Student: How can a helical minibinder suit a site where greasy side chains lie among exposed backbone groups and positive charges? That is the problem posed by sporulation protein YqfC from Roseburia.

The target sequence is: MKSHKSNPNHPKLKTERMVEELELPKDLFLGMPLLSMEGNRTLCITNHRGIIRYSHETIVVASRSYGIEVTGRELMIPRFTQDILEITGYMESVRFLL

The starting binder is: SKELSPEQQKAKRELAQEVLDRILEHERIQGKNLKYYVKKFQELKKKGASQKALDKVYNEQEAAYNKVSGEFEAFIDKAEARLKAIN

This is the structural model for those sequences.
Amino acid sequence: MKSHKSNPNHPKLKTERMVEELELPKDLFLGMPLLSMEGNRTLCITNHRGIIRYSHETIVVASRSYGIEVTGRELMIPRFTQDILEITGYMESVRFLL
Amino acid sequence: SKELSPEQQKAKRELAQEVLDRILEHERIQGKNLKYYVKKFQELKKKGASQKALDKVYNEQEAAYNKVSGEFEAFIDKAEARLKAIN
Repeated sequence: MKSHKSNPNHPKLKTERMVEELELPKDLFLGMPLLSMEGNRTLCITNHRGIIRYSHETIVVASRSYGIEVTGRELMIPRFTQDILEITGYMESVRFLL
Repeated sequence: SKELSPEQQKAKRELAQEVLDRILEHERIQGKNLKYYVKKFQELKKKGASQKALDKVYNEQEAAYNKVSGEFEAFIDKAEARLKAIN
């Protein structure tokens, strides 16, 4: 049996298994984020749950389902509302932290 | 998989309720914190605050998010151990 090393940005997987095993409503995890990119310079994330990590080289955004890790250079968040988080900069990768 | 005894079924239902309540409370706390920092950011941006000041708000929100998330992870770890003991 393999145990994946926990990434501190992946607390949702264990919780999802617990919800499943305890037969709790799966709609506890509804509200997936919508990601919209314009080239590699702008990423708009709706239905976010805040920022897990912020630097100009790495930004990790929380959502109900998974983390969204953006890496690059000169990363900024010029727009931050309850629903919308906009990242700008020279993006090199977008990775889902499951 | 074994059939659970009445005591095990009751324990599992009680744990399920505890986990549900804690998930909802966690979501409430994280939502309240997010609302606070979004408001703080928008007020600072409206006043023309520097990028350094705005970045600081992001770092403060990051710290608050991770503190609350760590507390929730600790609860989930304990709940998982309790569930394994029931099964």

Tutor: We can compare each design with its parent, the best binder so far. All structures and binding changes here are computed, not measured.

Student: Binder D55 hydrogen-bonds to target Y54 and H56. Would D55F outcompete the parent?

Tutor: No, it is predicted to lose. Phenylalanine still rests against target Y54, but both hydrogen bonds vanish, as does binder E62's bond to the target backbone. Packing alone probably cannot repay that loss.

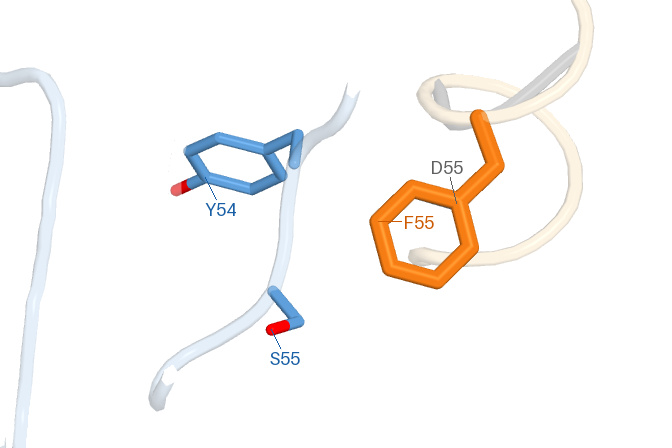
D55F near target Y54, with the old binder overlaid on the new pose: old side chain gray, new orange, target residues blue. Each close-up shows one of several predicted models, with close polar atoms joined by dashes; the text counts only contacts that most of the models share.

Student: Binder L15 touches target L22, and binder F41 touches target F80. Is L15P with F41Y an upgrade or a downgrade?

Tutor: Neither; the prediction is a sideways move. Tyrosine adds a hydrogen bond to target P78's backbone, while proline nearly loses contact and may strain its helix. The effects could cancel.

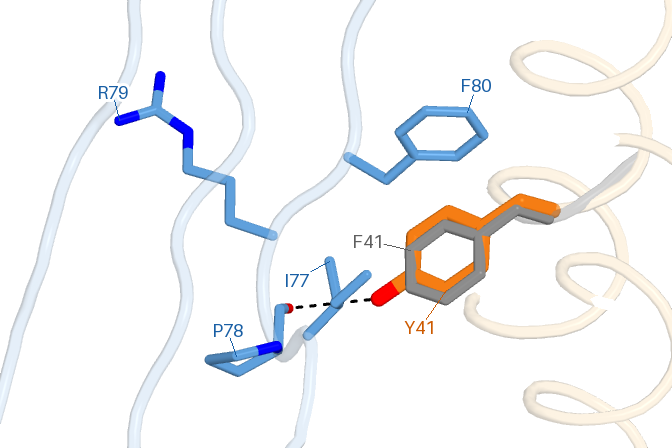
F41Y beside target P78 and F80.

Student: Binder K32 has no lasting contact, V38 meets target F80 and T81, and binder Y58 lies among target I51, Y54, I77 and F80, bonding to I77's backbone. Would K32E, V38N and Y58L together loosen the grip?

Tutor: No, the modelled grip tightens, making this the parent. Leucine keeps all four neighbours without the hydrogen bond, and asparagine adds a bond to target T81's backbone. Leucine may fit that hydrophobic patch better, though this design cannot apportion credit.

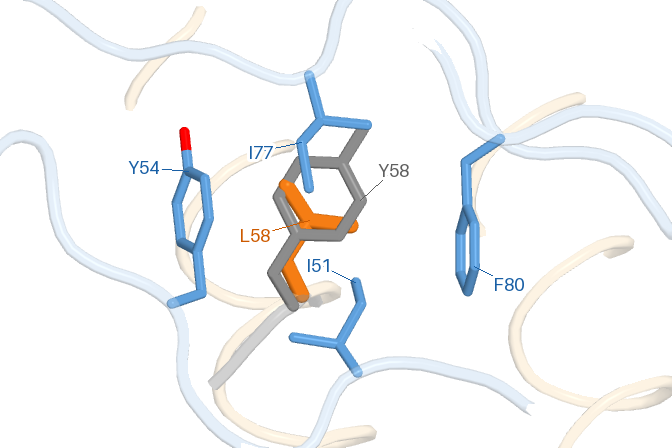
Y58L among target I51, Y54, I77 and F80.

Student: Binder L34 contacts target H48, R49, G50 and F80; binder Y65 contacts target I52 and A62. Up, down or flat for L34R and Y65L, plus L15Y beside target L22?

Tutor: Down, by prediction. Arginine brings positive charge close to target R49 and loses the other neighbours, a plausible cause. Binder L65 shifts to target G50 and I52, and binder Y15 finds no stable partner, so either could contribute.

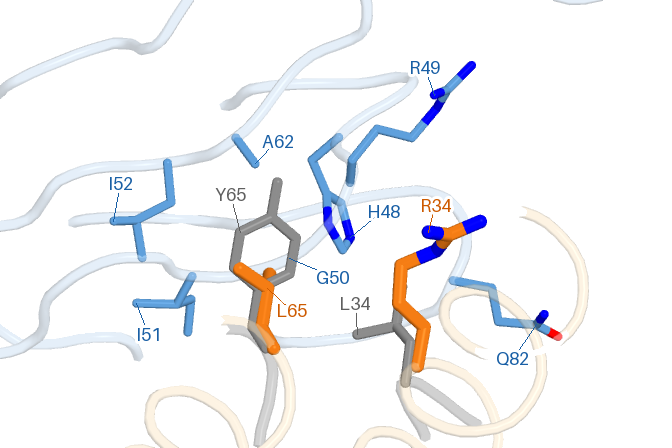
L34R and Y65L near target R49, G50, I52 and A62.

Student: Binder D77 forms a salt bridge with target K14. What is D77V likely to do to binding?

Tutor: Likely nothing, the predictions say. Valine only grazes the lysine. The bridge may be worth little, as often happens when water competes for the charges.

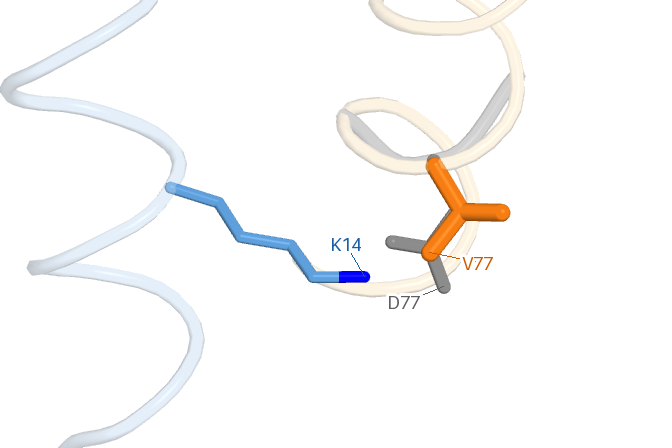
D77V beside target K14.

Student: Binder E27 brushes target R49 and R64. Binder E62 lies against target I52 and R53 and bonds to Y54's backbone. With E27L and E62W, do we lose affinity?

Tutor: Yes, predicted affinity falls sharply. Leucine reaches target F29, while tryptophan contacts target I51, I52 and R53 and bonds to I52's backbone. Tryptophan may be too bulky there, and removing two acids near arginines may also hurt.

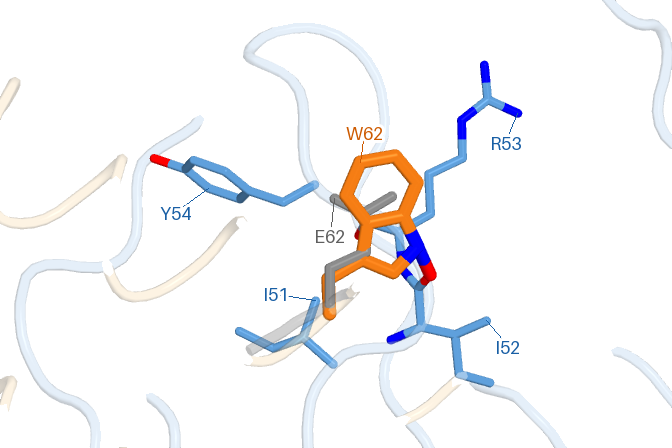
E62W alongside target I51, I52, R53 and Y54.

Student: Binder K12 and A16 both touch target L22. Would K12I with A16F outcompete the parent?

Tutor: Plausibly not; they are modelled as evenly matched. Phenylalanine spans target L22 and L24, but isoleucine disengages, perhaps offsetting any gain.

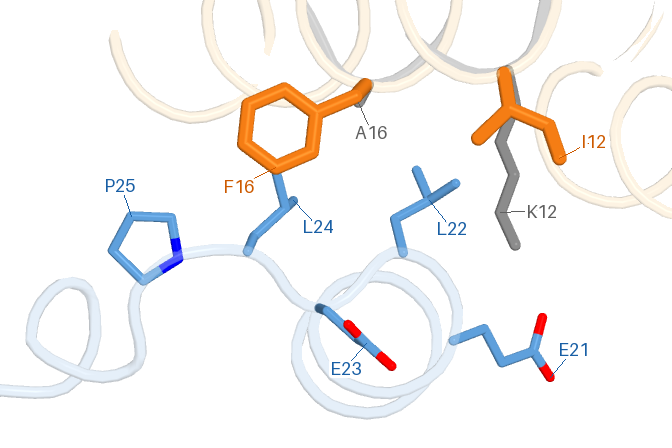
A16F and K12I near target E21, L22 and L24.

Student: Binder N38 touches target F80 and T81, bonding to the latter's backbone. Is reverting with N38V an upgrade or a downgrade?

Tutor: A predicted upgrade, and the new parent. Valine contacts target F80, T81 and Q82. Asparagine's hydrogen bond may not have repaid the cost of shedding water. This also suggests the earlier gain comes from Y58L, K32E or both.

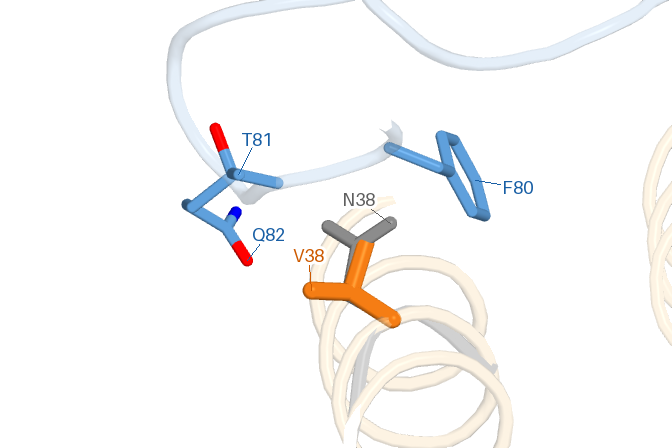
N38V against target F80, T81 and Q82.

Student: Binder Q9 has no regular partner. Binder Q61 contacts target G50, I51 and F80 and bonds to I51's backbone; binder N66 bonds to target I52's backbone. Would Q9K, Q61N and N66R cost grip?

Tutor: Yes, the computed grip loosens. Lysine stays unengaged, and arginine keeps the backbone bond but approaches positively charged target R53. Binder N61 loses its bond and most packing, probably because it is too short.

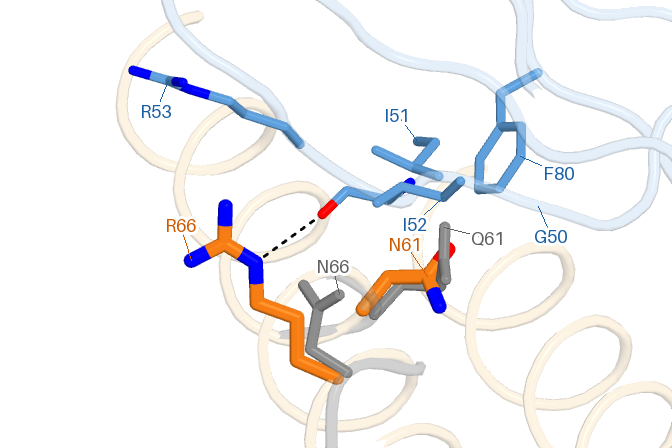
Q61N and N66R near target I51, I52, R53 and F80.

Student: Binder K35 skims target Q82, and binder E73 rests on target P11. Up, down or flat for K35T with E73G?

Tutor: Flat, as modelled. Threonine hydrogen-bonds to target Q82, while glycine hardly reaches target P11. These may be small, opposing effects.

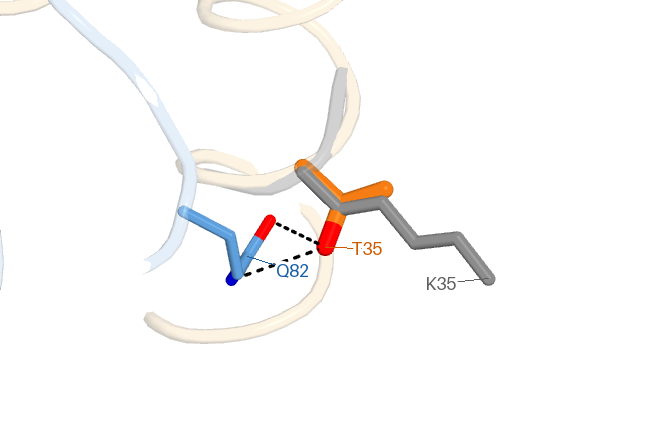
K35T beside target Q82.

Student: Binder L44 lacks a consistent contact, while Q61 and N66 bond to the target backbone. What are L44A, Q61H and N66R likely to do?

Tutor: No real change in binding is expected. Histidine preserves glutamine's packing and backbone bond, and arginine again sits near target R53. Since N66R is tolerated here, Q61N becomes the likelier cause of the earlier loss.

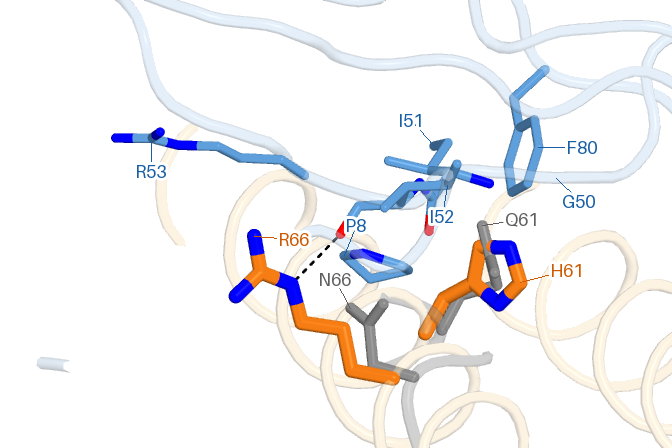
Q61H and N66R near target G50, I51, I52, R53 and F80.

Student: Binder K45 bonds to target P78's backbone; binder E62 bonds to target Y54's and touches I52 and R53. With K45Q and E62A, do we lose affinity?

Tutor: No, we gain predicted affinity, and both replacements carry forward. Glutamine keeps its predecessor's bond. Alanine gives up glutamate's bond and settles against target I51 and I52. A small residue may suit this strand, consistent with the tryptophan design, but neither replacement is tested alone.

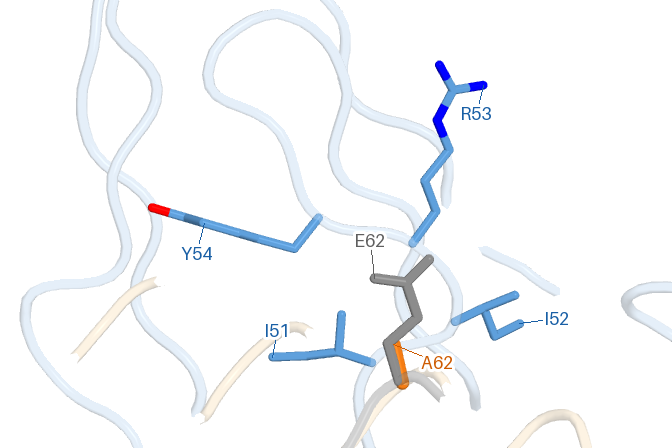
E62A alongside target I51, I52, R53 and Y54.

Student: Binder V19 touches target M18, L22 and L24; binder L24 grazes target L28; binder D77 pairs with target K14. Would V19F, L24Y and D77Y outcompete the parent?

Tutor: Plausibly not; the prediction is a tie. Binder F19 adds target T15, binder Y24 leans on target L28, and the salt bridge disappears. Extra packing apparently brings no net benefit.

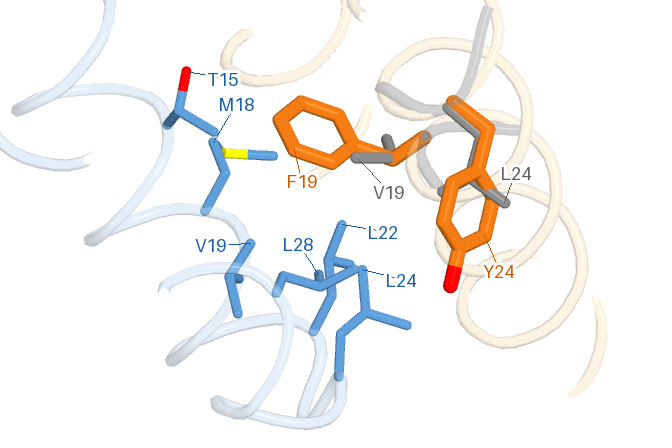
V19F and L24Y near target T15, M18, L22 and L28.

Student: Binder F41 sits against target F80, and binder E80 against target M18. Is F41A with E80M an upgrade or a downgrade?

Tutor: A computed downgrade. Methionine retains the contact with target M18, but alanine scarcely reaches target F80, and binder K12 and Q42 lose bonds to the target backbone. Lost aromatic packing is the likelier cause, since the design with tyrosine at 41 holds level.

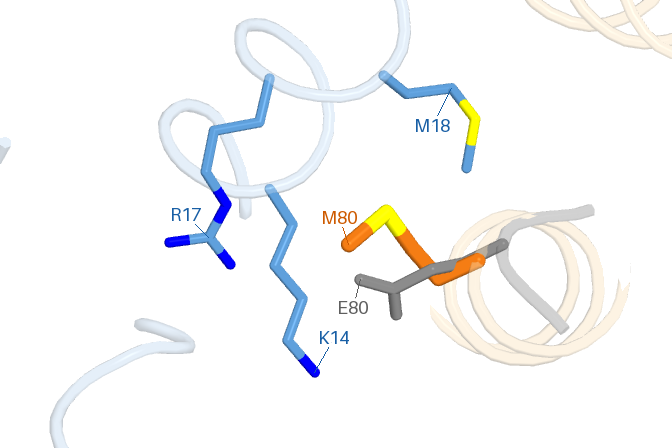
E80M near target K14, R17 and M18.

Student: Binder D55 still hydrogen-bonds to target Y54 and H56. Would D55E lose grip?

Tutor: No, the expected grip stays about the same. Glutamate keeps both bonds, unlike phenylalanine, suggesting that bonding matters more here than exact length.

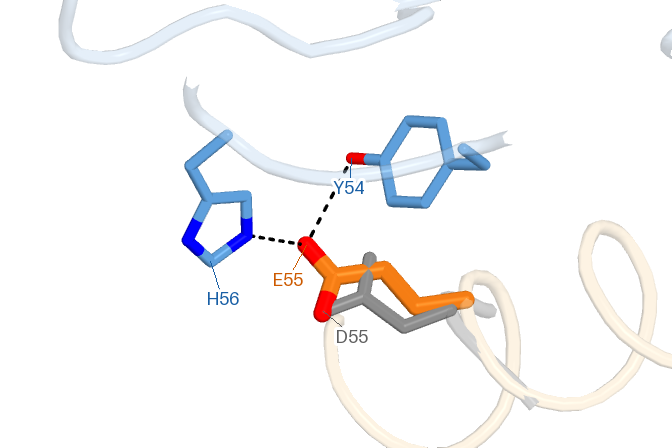
D55E beside target Y54 and H56.

Student: Binder E73 touches target P11. Up, down or flat for E73D?

Tutor: Flat, in the prediction. Aspartate still reaches that proline. Together with the glycine design, this suggests a tolerant position.

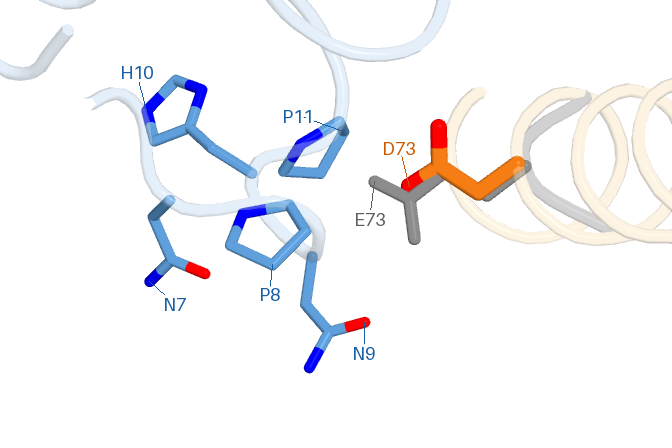
E73D near target H10 and P11.

Student: Which design comes out best overall?

Tutor: The one carrying K32E, K45Q, Y58L and E62A, with V38 restored. It is predicted to bind far better than the start, with a confidently modelled interface.

Its sequence is: SKELSPEQQKAKRELAQEVLDRILEHERIQGENLKYYVKKFQELQKKGASQKALDKVLNEQAAAYNKVSGEFEAFIDKAEARLKAIN

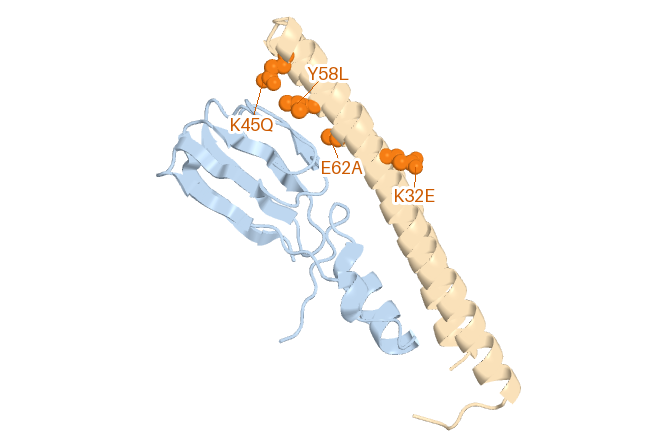
The final complex, with the target pale blue, the binder pale orange and side chains differing from the start as orange spheres.

Student: So what does this target want from a binder?

Tutor: The predictions favor hydrophobic packing around target F80, from binder leucines at 34 and 58, valine at 38 and an aromatic ring at 41. Along the target's I51 to Y54 stretch, they favor an acid at binder 55, glutamine or histidine at 61 to reach the backbone, and probably a small residue at 62. Binder Q45 and N66 supply further backbone bonds, while binder A16, V19 and L83 cover target L22.

Many of these preferences are inferred from grouped replacements. With that caution, the predictions argue against phenylalanine at binder 55, asparagine at 38, shortening 41 or 61, bulk at 62, and positive charge at 34 beside target R49.